User: The target is a DUF1484 family protein from Aeromonas: MTSHLTHHIDLNRVQLELDTSVSALQTLSYLLASNAEQTKTDPRFDPATLSYGVSGLLELVAGNLHENSCHISELNDQLNREGGMS

The starting design is a 68-residue minibinder: MARILQYLYELAKRLARKEFGDDPEVLRRLERAKRRAEREGATARAVLEFLFEAGQILEDGREELRRQ

Predicted complex (target, then binder):
């Protein structure tokens, strides 16, 4: 049935977006933790710029998580409607 | 976001040099990933995608070391 294929495609898209966000956050954490001393003493690593940049990235990730949560809720509603119809 | 992209790229290069030396393949892949993010306008989304790709590059390097 086309609705089940559509739900698989939507779930795959949500999974990809979540995996990308998780991997990016893990890499960000790793880079910052592994270079903590350098960011404190190296003038190329301006703390204010780093703080603003990380804040913006976290806001984007939070927005993406919210959108994906809404997509999951919509998918669950669709599945409940299809199950009730059958 | 251009400045944070540059910062994260420099941190990734420093870490790659620490873990793998001056392996030219790892460094070229990191530079390619950074240039791609710049072509996409260095938006917050492009920076997140750079971070994802950088993580893959570093993990590939660690897997290569384990085979040696």
């Amino acid at each position: 049935m086309t609705s089940h294929l559509t739900h698989h495609i939507d779930l795959n898209r949500v999974q990809l977006e979540l995996d990308t966000s998780v991997s990016a956050l893990q890499t960000l954490s790793y880079l910052l933790a592994s270079n903590a001393e350098q960011t404190k003493t190296d003038p190329r690593f301006d703390p204010a710029t780093l703080s603003y940049g990380v804040s913006g990235l976290l806001e984007l990730v939070a927005g993406n998580l919210h959108e994906n949560s809404c997509h999951i809720s919509e998918l669950n509603d669709q599945l409940n409607r299809e199950g009730g119809m059958s | 976001m251009a400045r944070i992209l540059q910062y994260l790229y420099e941190l990734a290069k420093r870490l790659a040099r620490k873990e793998f030396g001056d392996d030219p393949e790892v460094l070229r892949r990191l530079e390619r990933a950074k240039r791609r993010a710049e072509r996409e306008g260095a938006t917050a989304r492009a920076v997140l995608e750079f971070l994802f790709e950088a993580g893959q590059i570093l993990e590939d390097g660690r897997e290569e070391l384990r085979r040696q």

How does it sit?

Advisor: All structures and outcomes here are computed predictions, untested by experiment. The binder's first helix lies along target L31, F45 and L50, passing a loop bearing D42 and R44. Its third helix covers target A24, L28, L57 and L60.

User: Each variant is compared with the parent, the best design so far. Binder L51 touches target A24 and L28, with a backbone hydrogen bond to T27. Is binding better with L to I at position 51?

Advisor: No, far worse in the prediction, with no reliable pose. Branching near the backbone may fit poorly here.

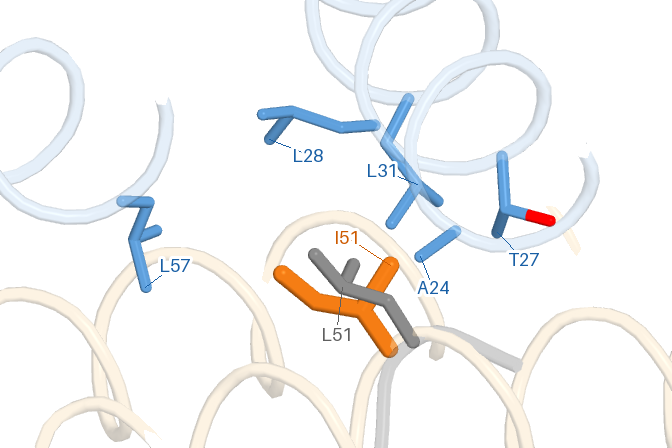
L to I at position 51 near target A24 and L28, with the old side chain gray, the new orange and target residues blue. Dashes in these pictures mark polar contacts in a single prediction; the text counts only contacts that most of the models share.

User: Binder Y7 rests on target F45 and L50. Y to L at position 7 would impair recognition. True?

Advisor: Not true; predicted recognition stays steady. Leucine keeps only target F45, while binder E10 trades F45 for a salt bridge to target R44, perhaps compensating.

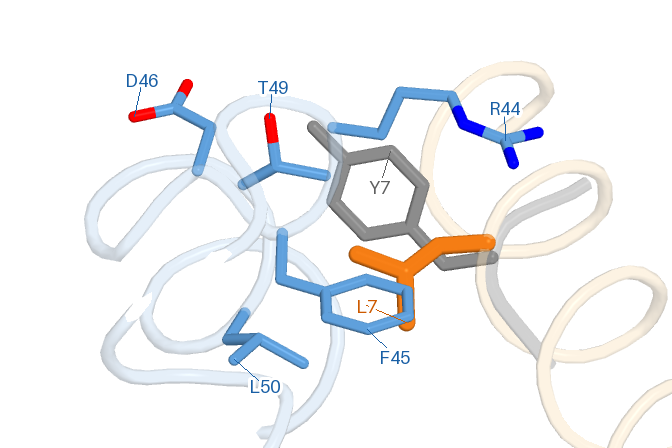
Y to L at position 7, beside target F45 and L50.

User: Would Y to Q at position 7 bind weaker than the parent, or stronger?

Advisor: Probably neither; they are modelled as roughly equal, so tyrosine stays. Glutamine also keeps target F45 and loses L50, suggesting the ring is dispensable in this parent.

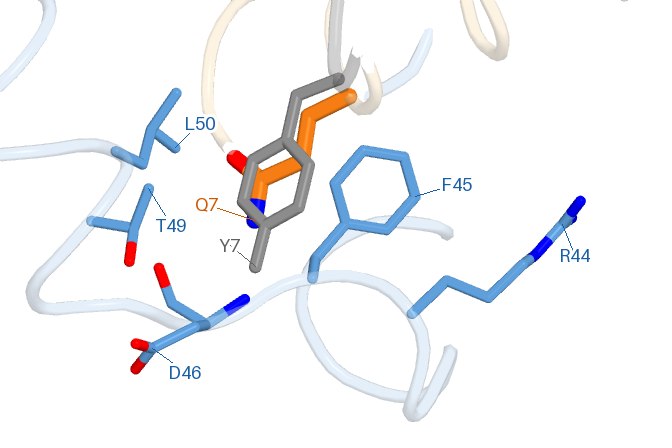
Y to Q at position 7, beside target F45 and L50.

User: Binder R14 touches target Q38 and F45 and pairs with D42, near positive R44. Binder R45 grazes target L60 and N64. Do R to D at position 14 and R to M at position 45 weaken the interaction?

Advisor: No, the predicted interaction tightens greatly, and both edits carry forward. D14 forms a salt bridge with target R44 and a hydrogen bond with Q38, while M45 rests on target L60. Binder E10 also pairs with R44. Turning repulsion into attraction there plausibly outweighs placing aspartate near target D42.

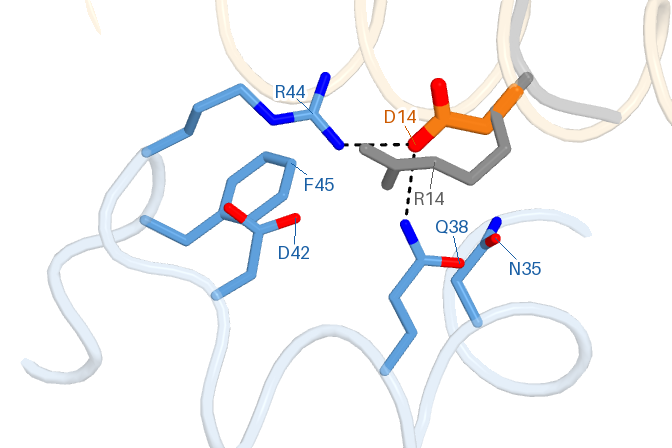
R to D at position 14, among target Q38, D42 and R44.

User: Binder Y7 now touches target F45, D46, T49 and L50, and binder V47 meets target L57. Weaker or stronger: Y to A at position 7 with V to Q at position 47?

Advisor: Far weaker, as computed, with no dependable pose. Either edit could cost hydrophobic packing.

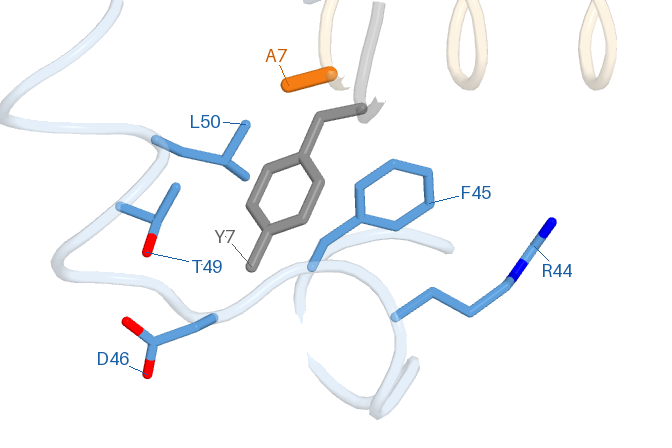
Y to A at position 7, near target F45, D46 and L50.

User: Is binding better with L to Y at position 51, replacing the leucine against target A24 and L28?

Advisor: No, it is predicted to be much worse. The binder's placement becomes uncertain; tyrosine may be too bulky.

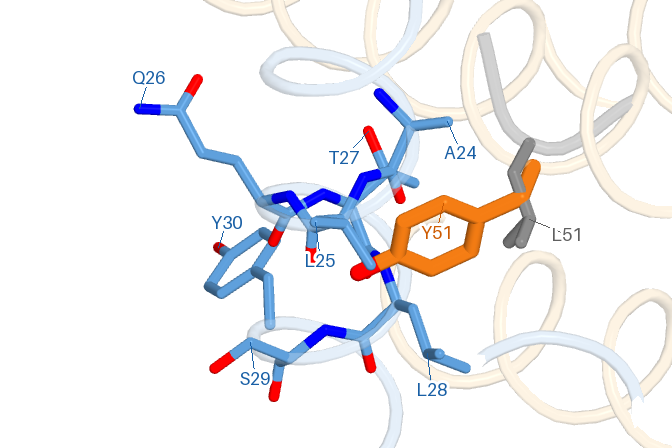
L to Y at position 51, overlaid on the parent's pose near target A24 and L28.

User: Binder D14 engages target Q38 and R44. D to R at position 14 would impair recognition. True?

Advisor: True, predicted recognition is severely impaired, and no convincing pose emerges. M45 is still present, so aspartate appears central to the earlier gain.

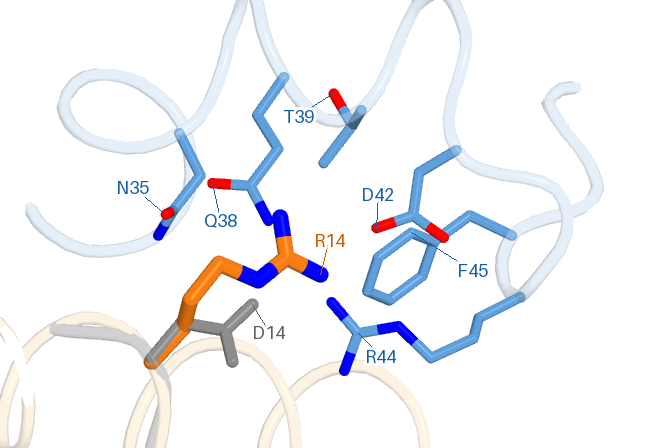
D to R at position 14, overlaid on the parent's pose near target D42 and R44.

User: Binder R3 touches target T49. Would R to F at position 3, with D to N at position 14 opposite target R44, bind weaker or stronger?

Advisor: Much weaker is the expectation. F3 only brushes target T49, and N14 target N35 and Q38. Losing the salt bridge is a likely cause, though the edits are not separated.

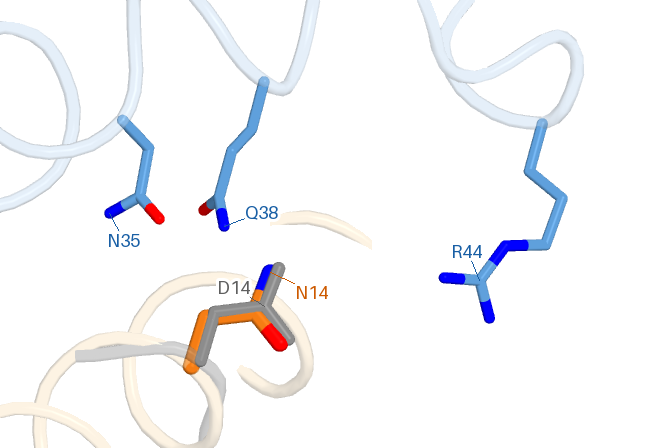
D to N at position 14, near target N35, Q38 and R44.

User: Binder Y7 lies against target F45 and L50, and V47 against target L57. Do Y to A at position 7 and V to F at position 47 weaken the interaction?

Advisor: Yes, the modelled interaction weakens sharply. F47 reaches target L57 and L60, but A7 scarcely meets the target and binder M45 loses L60. Both the gap and the added bulk may contribute.

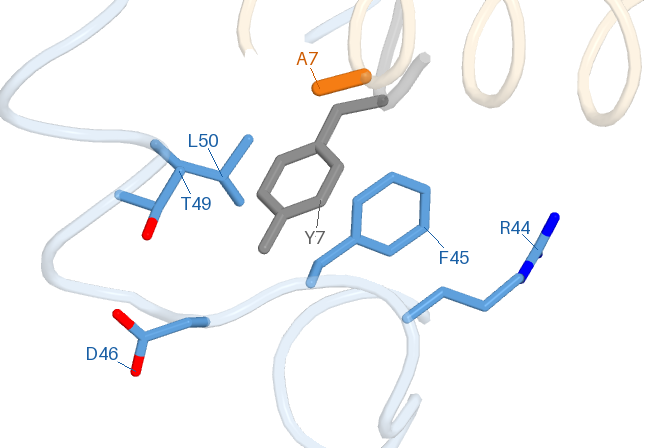
Y to A at position 7, facing target F45 and L50.

User: Weaker or stronger: D to H at position 14, replacing the partner of target Q38 and R44?

Advisor: Far weaker, by prediction. Histidine touches Q38 without bridging to R44, suggesting the negative charge matters.

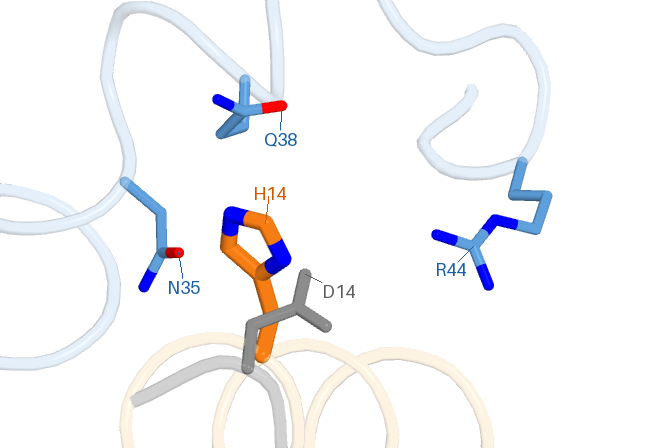
D to H at position 14, near target Q38 and R44.

User: Binder A44 touches target L60, while binder D14 pairs with target R44. Is binding better with A to L at position 44 and D to R at position 14?

Advisor: No, computed binding is far worse, without a trustworthy pose. Arginine does that alone, so leucine's effect is unclear.

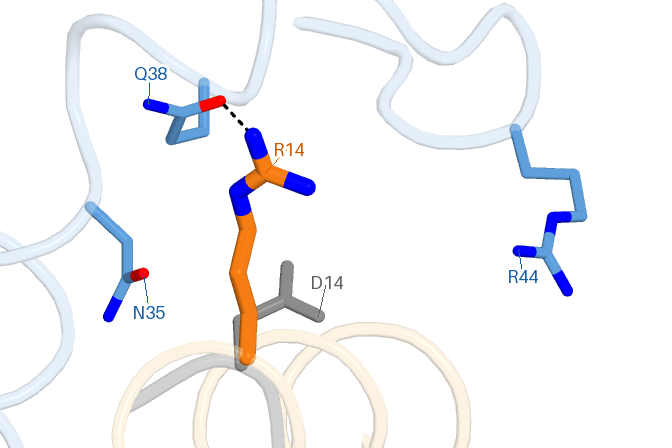
D to R at position 14, near target Q38 and R44.

User: Binder E10 pairs with target R44 and touches F45; binder V47 meets target L57. E to F at position 10 with V to W at position 47 would impair recognition. True?

Advisor: True, predicted recognition suffers greatly. F10 touches both old partners but cannot form the salt bridge. W47 reaches target L57 and L60, while binder M1 and I4 lose contacts, possibly through crowding.

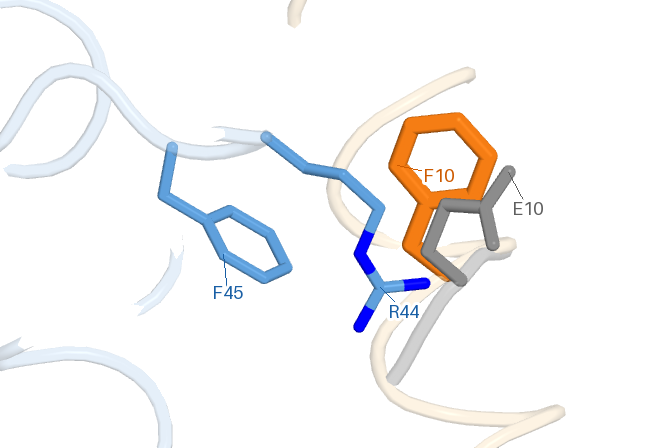
E to F at position 10, beside target R44 and F45.

User: Binder I4 sits on target L50 and G53. Would I to F at position 4 bind weaker than the parent, or stronger?

Advisor: Stronger, the prediction says, and this becomes the parent. Phenylalanine keeps both contacts and adds target V54 and L57. G53 has no side chain, which probably leaves room for the ring.

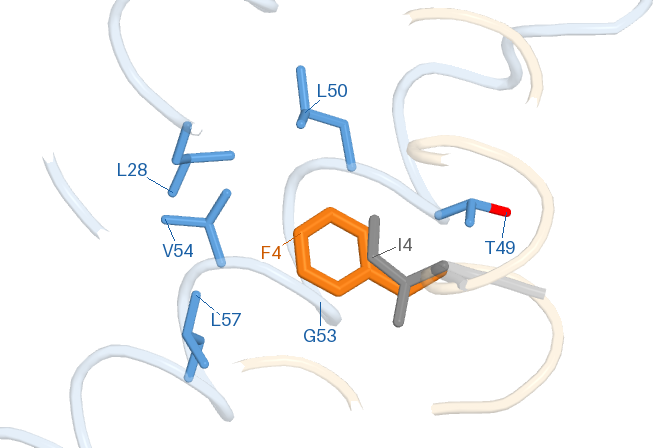
I to F at position 4, among target L50, G53, V54 and L57.

User: Binder M1 touches target G53, and E10 still meets target R44 and F45. Do M to L at position 1 and E to Y at position 10 weaken the interaction?

Advisor: Yes, the predicted weakening is large. L1 hardly reaches G53, and Y10 keeps the packing without the salt bridge. Lost charge may again be responsible, but neither edit is isolated.

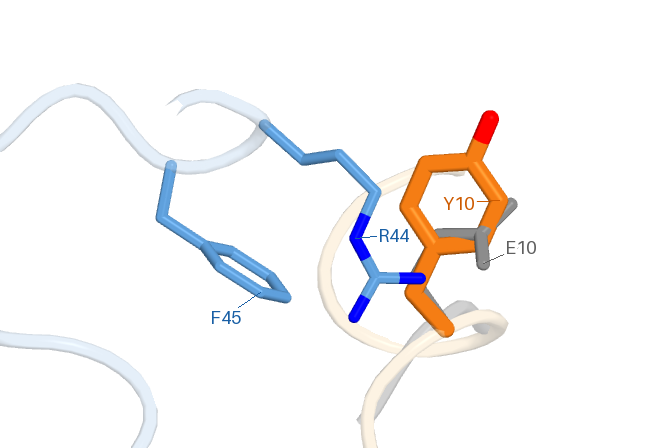
E to Y at position 10, beside target R44 and F45.

User: Binder V47 now only grazes target L57, while L51 rests on target A24 and L28. Weaker or stronger: V to W at position 47 with L to F at position 51?

Advisor: Much weaker, as modelled, with no settled placement. The two aromatics may overfill this face.

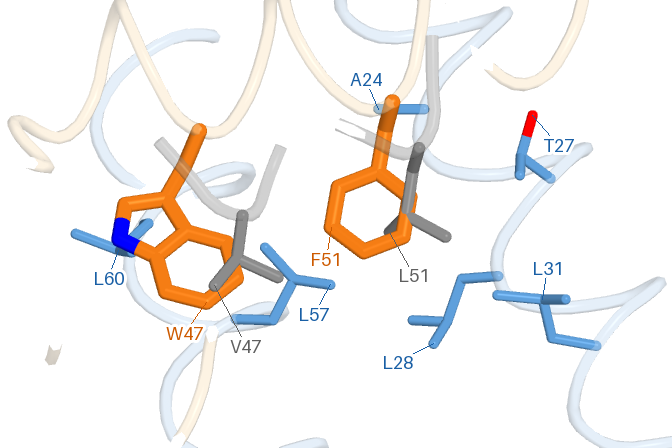
L to F at position 51 and V to W at position 47, near target A24, L28 and L57.

User: Binder F4 spans target L50, G53, V54 and L57. Is binding better with F to L at position 4?

Advisor: No, it is expected to be far worse. Leucine keeps the other partners but loses L50. Like isoleucine, it seems too small to cover the patch.

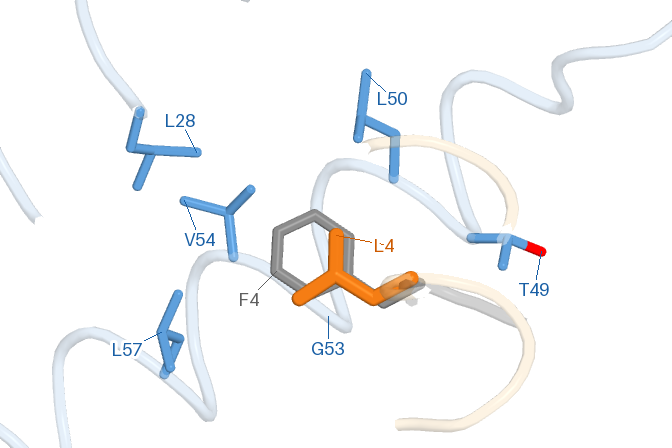
F to L at position 4, among target L50, G53 and L57.

User: Binder L48 contacts target A24, L57 and L60. L to W at position 48 would impair recognition. True?

Advisor: True, computed recognition falls steeply. Tryptophan keeps those partners and adds target S21, L25 and V61, so the contacts do not explain the drop.

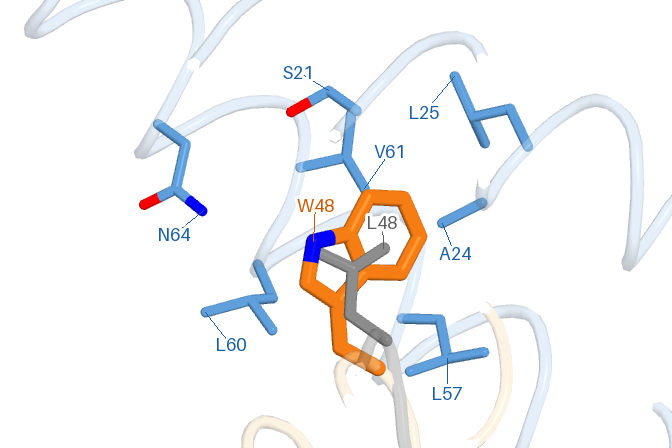
L to W at position 48, among target A24, L57 and L60.

User: Binder A44 touches target L60, and binder F52 touches target T20 and S23. Would A to P at position 44 with F to A at position 52 bind weaker or stronger?

Advisor: Probably neither; the predictions are about equal, and the parent stays. P44 keeps L60 and A52 meets target A24. The ring may add little against its small polar partners.

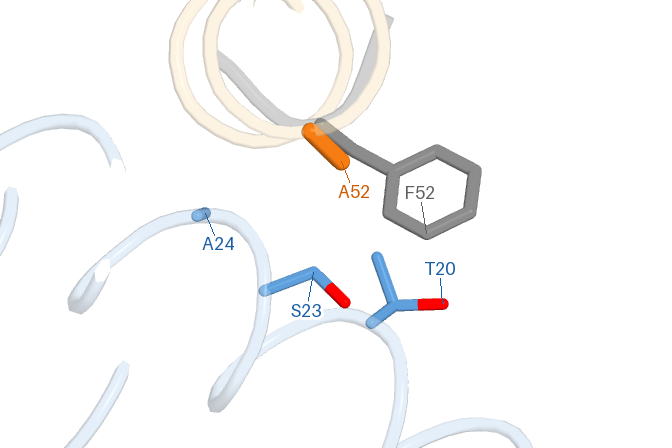
F to A at position 52, near target T20, S23 and A24.

User: Which design ranks best overall?

Advisor: The one with I to F at position 4, R to D at position 14 and R to M at position 45, predicted to bind far better than the start: MARFLQYLYELAKDLARKEFGDDPEVLRRLERAKRRAEREGATAMAVLEFLFEAGQILEDGREELRRQ

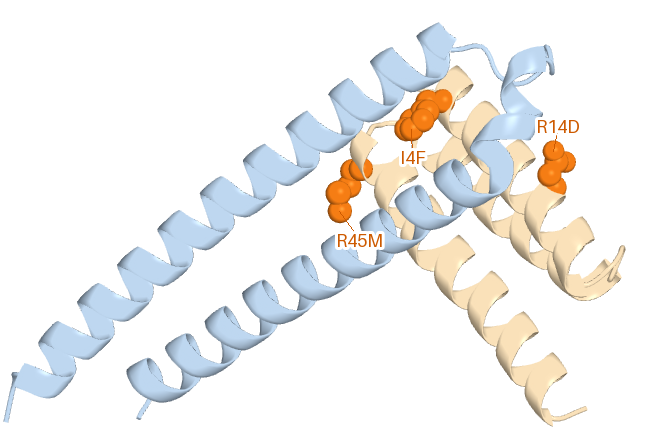
The final complex, with the target pale blue, the binder pale orange and side chains differing from the start as orange spheres.

User: What does this target want from a binder?

Advisor: The predictions favor phenylalanine at binder position 4, spanning target L50 to L57, and aspartate at 14, facing target R44. Glutamate at 10 seems to support that pairing, though the evidence comes from combined edits. They also favor leucines at 48 and 51, against the hydrophobic surface around target A24.

Binder position 7 accepts leucine or glutamine in the starting design, and positions 44 and 52 tolerate proline and alanine together. The predictions disfavor arginine or histidine at 14, leucine at 4, tryptophan at 48, and isoleucine or tyrosine at 51. Alanine at 7 and larger residues at 47 are suspect too, but appear only alongside other edits.